Biochemist: Which surface of this bacterial glutathione peroxidase does the minibinder cover?

Target: MTRVYDFEAQTIQGKTVSLKEFEGKAMLIVNTASACGFTPQFAGLEDLHKEYGDRGLVVLGFPCNQFGAQDSGSNDEISSFCQLNYGVSFPMMAKIEVNGSDAHPLYQWLVKEAPGLLGTKAIKWNFTKFLIGKDGQVLKRYAPTDTPASLAKDIEAALA

Starting binder: SNEARVAELNQVFRDIAGASLDDQRGMLKNVLKEVKKEPDRNAEIIALLEQQLAIVEARIRAAQ

The predicted pose of the binder on its target:
Amino acid sequence: MTRVYDFEAQTIQGKTVSLKEFEGKAMLIVNTASACGFTPQFAGLEDLHKEYGDRGLVVLGFPCNQFGAQDSGSNDEISSFCQLNYGVSFPMMAKIEVNGSDAHPLYQWLVKEAPGLLGTKAIKWNFTKFLIGKDGQVLKRYAPTDTPASLAKDIEAALA
Amino acid sequence: SNEARVAELNQVFRDIAGASLDDQRGMLKNVLKEVKKEPDRNAEIIALLEQQLAIVEARIRAAQ
Repeated sequence: MTRVYDFEAQTIQGKTVSLKEFEGKAMLIVNTASACGFTPQFAGLEDLHKEYGDRGLVVLGFPCNQFGAQDSGSNDEISSFCQLNYGVSFPMMAKIEVNGSDAHPLYQWLVKEAPGLLGTKAIKWNFTKFLIGKDGQVLKRYAPTDTPASLAKDIEAALA
Repeated sequence: SNEARVAELNQVFRDIAGASLDDQRGMLKNVLKEVKKEPDRNAEIIALLEQQLAIVEARIRAAQ
């Protein structure tokens, strides 16, 4: 049975990390953009990181340019934007694709495990979120309009 | 069932309603792209989504 720990990703600095490093923790995986109407959600994601990080939550941001070309910058520019504008301290990953034949294997798995509405699997916009339980299984998928703060009860249940 | 699909469509509309008009347009276009992969199965859903997209596009024009 495939779990989140079977995947690896590159950090925004270019280092390859195995998601097995987060075994036993809950994870919140989010595709991000630096020029989107939802970029204030970086602050909310940082709040979750600070509130729940010591309680076993890992927040992972994956920059993606597939929705309105809203993250066209280099990884260095994206990292600087997030730090300077929102004080992001949770791990940011290298920019990826989340839909299509070149989608990152993690996202191919995520959309298969937690399909969207109306029988559709594809990611529909920036700031789509996936909550991963401490056993490495996908618990829930959230829409871009679901704010980070609105996930708090589900996160607490996942950490219990 | 038809009730379950109506509930999902209403949830799609709720999921987009909090976004800016430009983001609502983008999200609706992406949902339409996916449901149009099965156009016979999704004909009624497509019609409703296209109606909503037209409303959003008209509101964008009116705000310009």

Structural biologist: Mostly loops. Binder helix 1 lies against target L117 and L118, while helix 2 runs past T120, A122, K124 and W125 toward F38 and P144. All structures and outcomes here are computed by a prediction model, not measured.

Biochemist: If we introduce E to L at position 38, should we expect improvement?

Structural biologist: Yes, improvement is expected. The glutamate in this binder loop has no stable contact, whereas leucine rests against target G119, probably extending the nonpolar interface. This mutant becomes the parent, the design we build on.

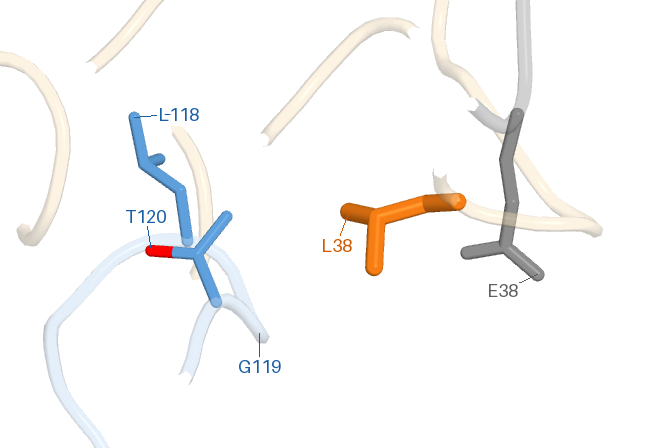
E to L at position 38 beside target L118, G119 and T120, with the old side chain gray, the new orange and target residues blue. Only one of the repeated predictions is pictured each time, with dashes for its possible hydrogen bonds; the text goes by what most predictions agree on, which may be fewer bonds.

Biochemist: Compared with that parent, does L to M at position 49 improve binding?

Structural biologist: No, predicted binding declines. Either helix 3 side chain only grazes target L118, but helix 1 loses contacts with target L117, L118 and A143, suggesting an indirect effect. The parent stays.

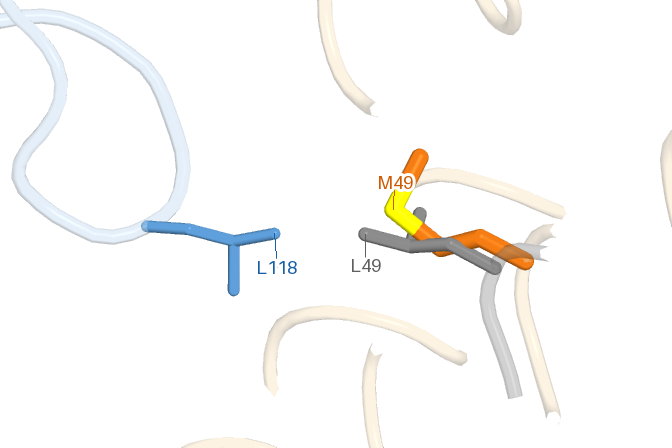
L to M at position 49 near target L118.

Biochemist: Would combining R to I at position 5, Q to T at 11 and E to V at 34 help or hurt?

Structural biologist: Hurt greatly, the prediction says, leaving no reliable pose. In the parent, Q11 touches target L117, R5 brushes L118 and G119, and E34 meets T120, A122 and K124. No single substitution can be blamed.

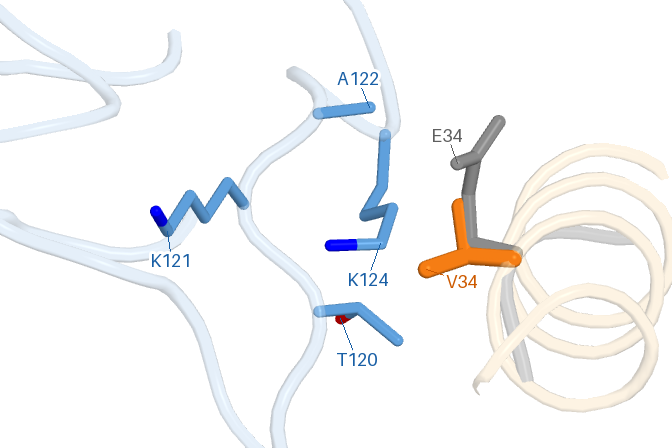
E to V at position 34, overlaid on the parent's pose, near target T120, A122 and K124.

Biochemist: Would V to F at position 12 change binding?

Structural biologist: Yes, it is predicted to be much stronger. Valine touches target L117 and L118; phenylalanine touches only L117, and its broad ring may cover that leucine better. Binder R5, D15 and V31 gain contacts, while L9, Q11 and D15 lose some. This is the new parent.

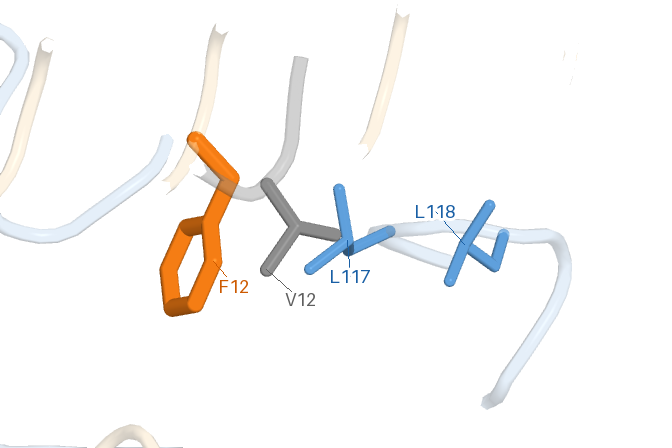
V to F at position 12 beside target L117 and L118.

Biochemist: Should I prioritize S to E at position 20, K to M at 29 and E to R at 57 together?

Structural biologist: Yes, predicted binding rises, and we carry the set forward. None of the old residues steadily touches the target, and of the new ones only E20, in a loop, skims target G37. The contacts don't explain the gain.

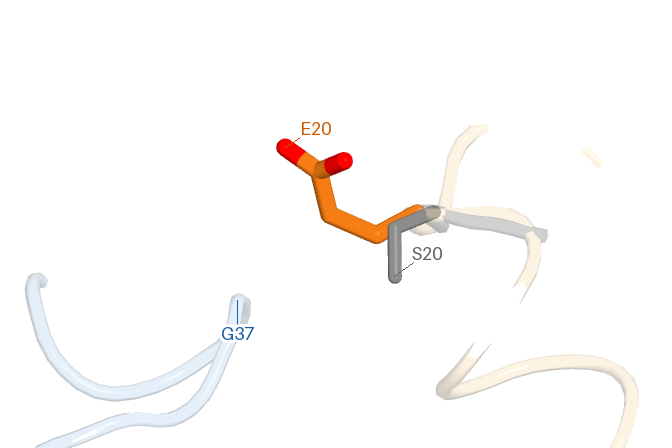
S to E at position 20 near target G37.

Biochemist: Would skipping R to K at position 5, L to Q at 9 and I to V at 45 mean missing a better binder?

Structural biologist: No, modelled binding falls sharply. Around target L118, position 5 loosens, position 9 moves closer and position 45 stays marginal. A more polar, less filled setting may suit that leucine poorly, though the effects are inseparable.

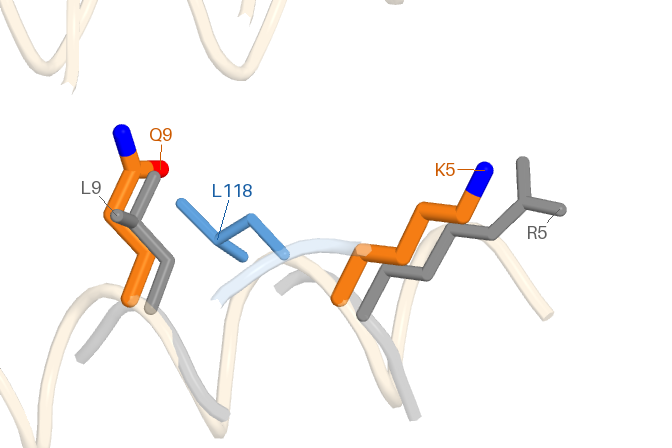
R to K at position 5 and L to Q at 9 beside target L118.

Biochemist: Should we expect improvement from D to E at position 22, E to Q at 34 and V to P at 35?

Structural biologist: No, expect a steep decline, with no trustworthy placement. Parent D22 and V35 only brush the target. Proline could disrupt helix 2, and glutamine removes a negative charge near target K124, but neither is isolated.

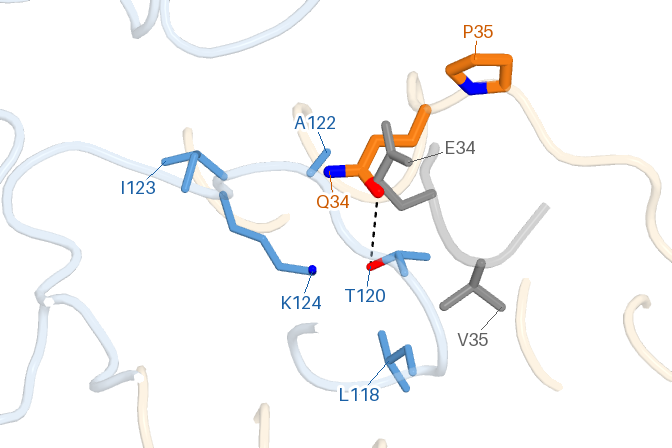
E to Q at position 34 and V to P at 35 near target L118, T120, A122 and K124.

Biochemist: Does V to T at position 31 bind better than the parent?

Structural biologist: No, predicted binding is on a par. Threonine, shaped much like valine, keeps the contact with target L117 and gives up K124, apparently at little cost. The parent keeps valine.

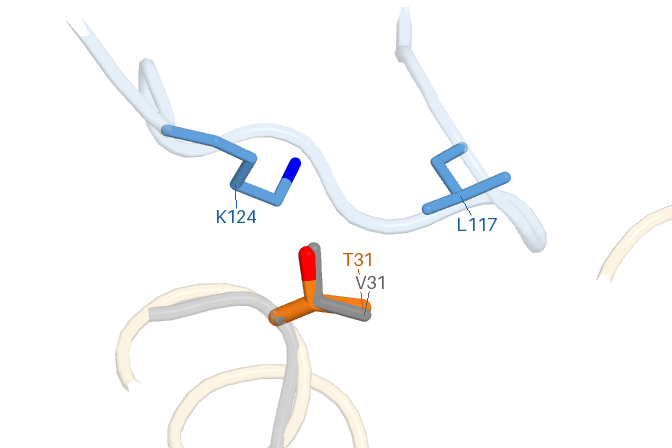
V to T at position 31 beside target L117 and K124.

Biochemist: Would N to K at position 30 help or hurt?

Structural biologist: It is predicted to hurt badly. Asparagine lies against target K124 and hydrogen-bonds to its backbone; with lysine, no dependable pose emerges. Repulsion between the lysines is a plausible cause.

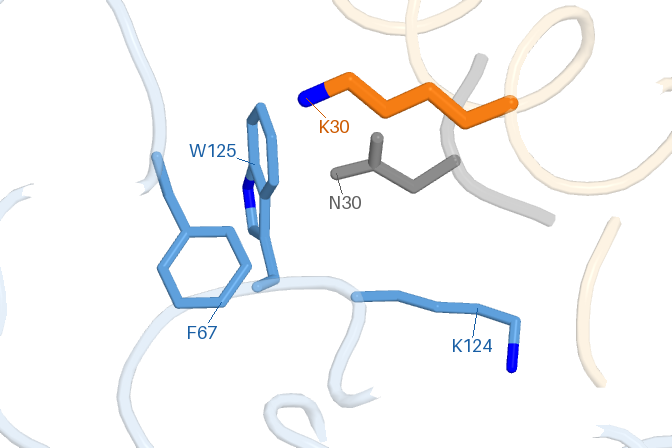
N to K at position 30 near target F67, K124 and W125.

Biochemist: Would G to Y at position 26, M to Y at 27 and V to I at 35 alter binding?

Structural biologist: Yes, the model has it weaker. Y26 presses on target W125 and I35 on L118 and T120, but position 27 trades target F38 for K124. Binder D23 loses F38 and its hydrogen bond to W125, perhaps crowded by the new rings.

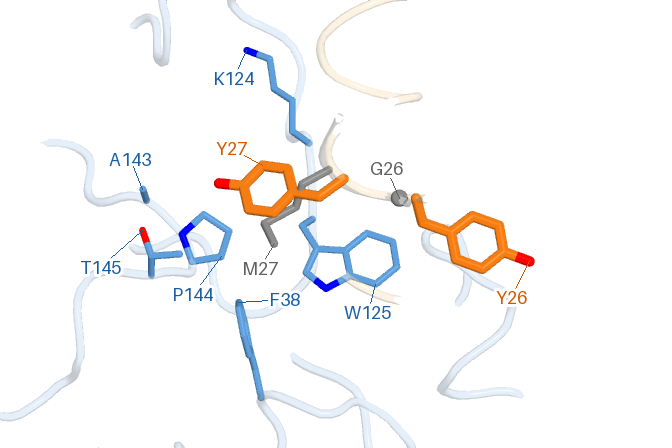
G to Y at position 26 and M to Y at 27 near target F38, K124, W125 and P144.

Biochemist: Should I prioritize R to Q at position 5, D to Y at 23 and V to L at 31?

Structural biologist: No, predicted binding falls a long way. Q5 still meets target L118, and L31 gains it. Y23 reaches target P144 and T145 but lacks aspartate's hydrogen bonds to W125 and the G37 backbone, while binder A19 and M27 lose target F38. Those losses may outweigh the added packing.

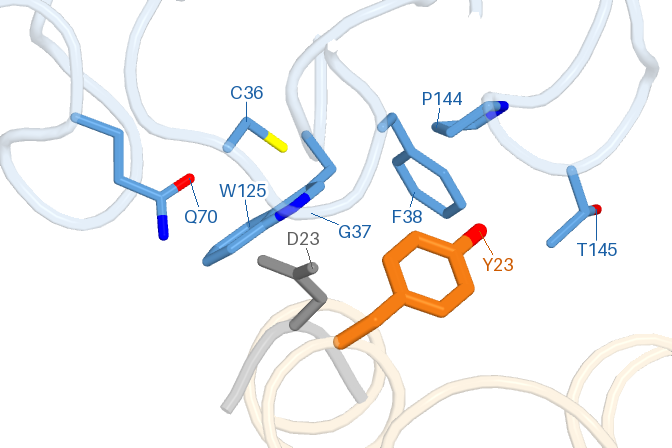
D to Y at position 23 among target G37, F38, W125, P144 and T145.

Biochemist: Would skipping E to L at position 34 mean missing a better binder?

Structural biologist: No, predicted binding declines. Leucine retains target T120, A122 and K124, although binder N30 stops packing against K124. Glutamate's charge may complement that lysine, which fits the valine and glutamine mutants too.

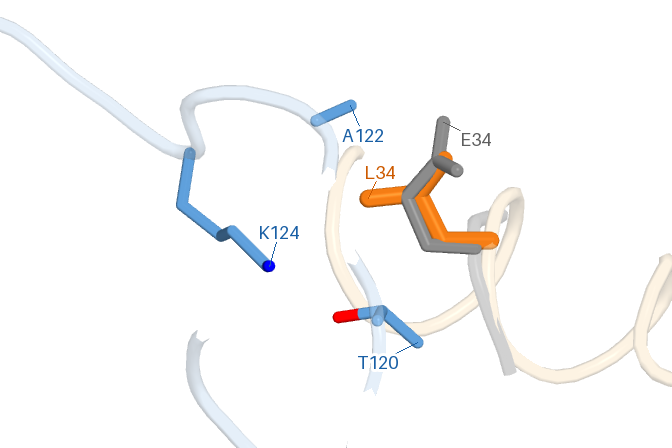
E to L at position 34 beside target T120, A122 and K124.

Biochemist: If we introduce N to W at position 30, should we expect improvement?

Structural biologist: No, expect no meaningful change, so asparagine stays. Tryptophan forfeits the backbone hydrogen bond but spreads across target F67, N99, K124 and W125. Packing may compensate here, without the positive charge lysine brings.

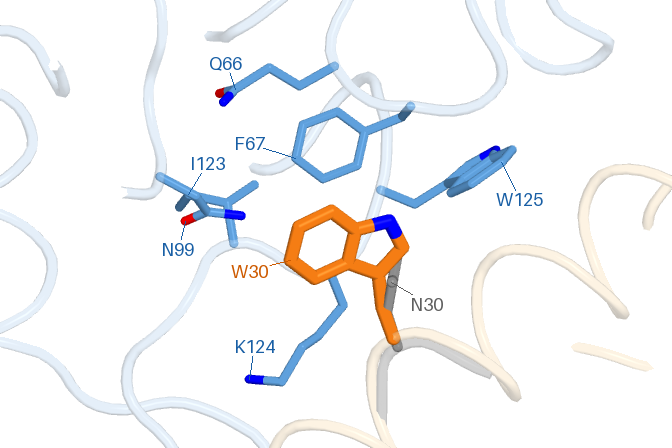
N to W at position 30 among target F67, N99, K124 and W125.

Biochemist: Against the parent, do E to I at position 8, M to V at 27 and L to T at 38 improve binding?

Structural biologist: No, predicted binding drops heavily, and the pose becomes uncertain. Isoleucine cannot reproduce E8's hydrogen bond to the target L118 backbone, valine may be too short to span target F38, W125 and P144, and threonine replaces a leucine resting on target T120. Any could contribute.

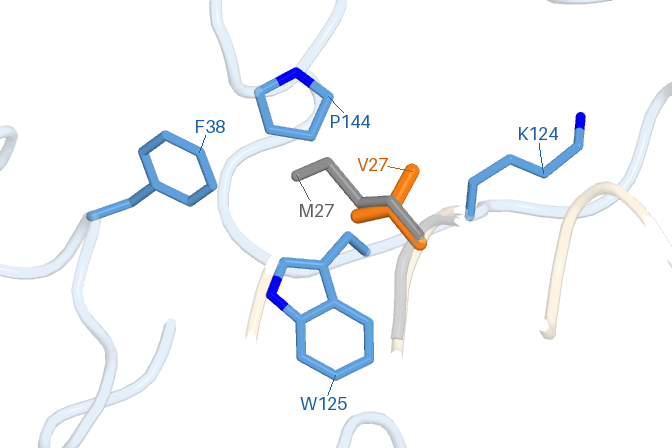
M to V at position 27, overlaid on the parent's pose, near target F38, W125 and P144.

Biochemist: Would E to D at position 8, G to A at 26 and L to F at 38 help or hurt?

Structural biologist: Hurt considerably, by prediction. The shorter D8 loses the hydrogen bond to target L118 and hardly reaches L117, and the phenylalanine leaves target T120. A26 gains packing on target W125, but binder D23 loses target G37 and F38. Reach may matter at position 8, though these substitutions come together.

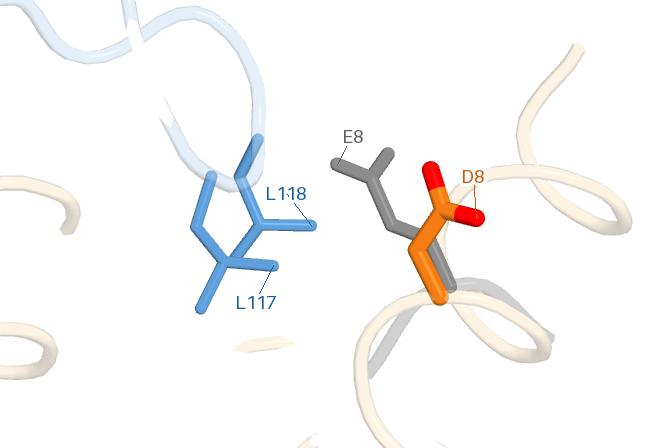
E to D at position 8 near target L117 and L118.

Biochemist: Would R to K at position 41 change binding?

Structural biologist: Essentially no change is predicted. The charge is conserved, and neither side chain in this loop steadily contacts the target. The parent stands.

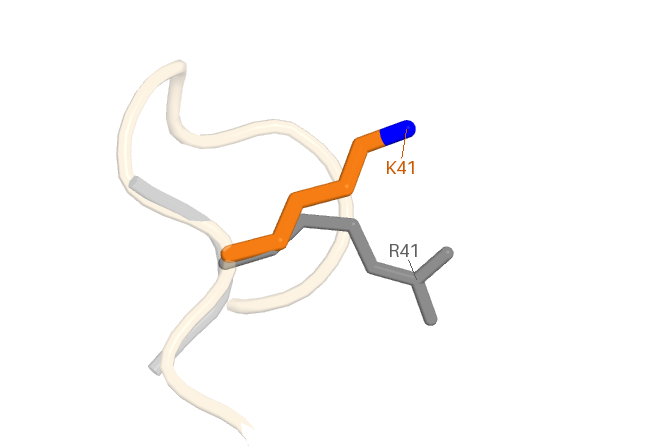
R to K at position 41, with no target residue close enough to show.

Biochemist: Which design is best overall, and what does this target want?

Structural biologist: The best carries E to L at position 38, V to F at 12, S to E at 20, K to M at 29 and E to R at 57. It has a confidently modelled interface and is predicted to bind far better than the start.

Final binder: SNEARVAELNQFFRDIAGAELDDQRGMLMNVLKEVKKLPDRNAEIIALLEQQLAIVRARIRAAQ

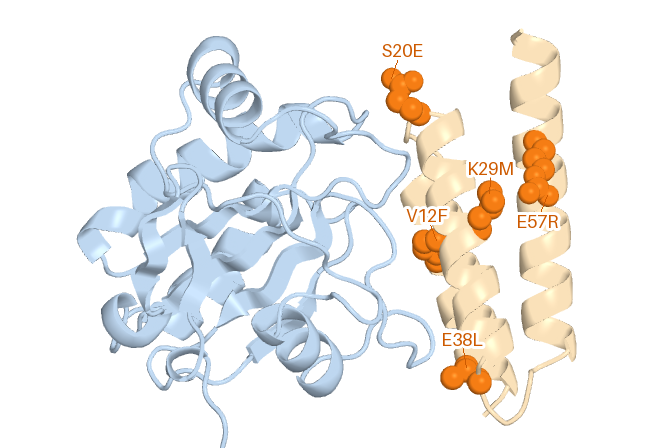
The final complex, with the target pale blue, the binder pale orange and side chains that differ from the start as orange spheres.

Structural biologist: The predictions favor nonpolar bulk on the target's L117 to T120 loop, from binder F12 and L38, and a negative E34 beside target K124. Position 30 accepts asparagine or tryptophan, and 31 valine or threonine.

On evidence from combined substitutions, they also favor keeping R5 against target L118, E8 bonded to its backbone, D23 bonded to target G37 and W125, and a long, flexible M27 across target F38, W125 and P144.

They disfavor lysine at binder position 30, leucine at 34 and methionine at 49 and, less certainly, proline in helix 2 or anything that crowds out D23's hydrogen bonds.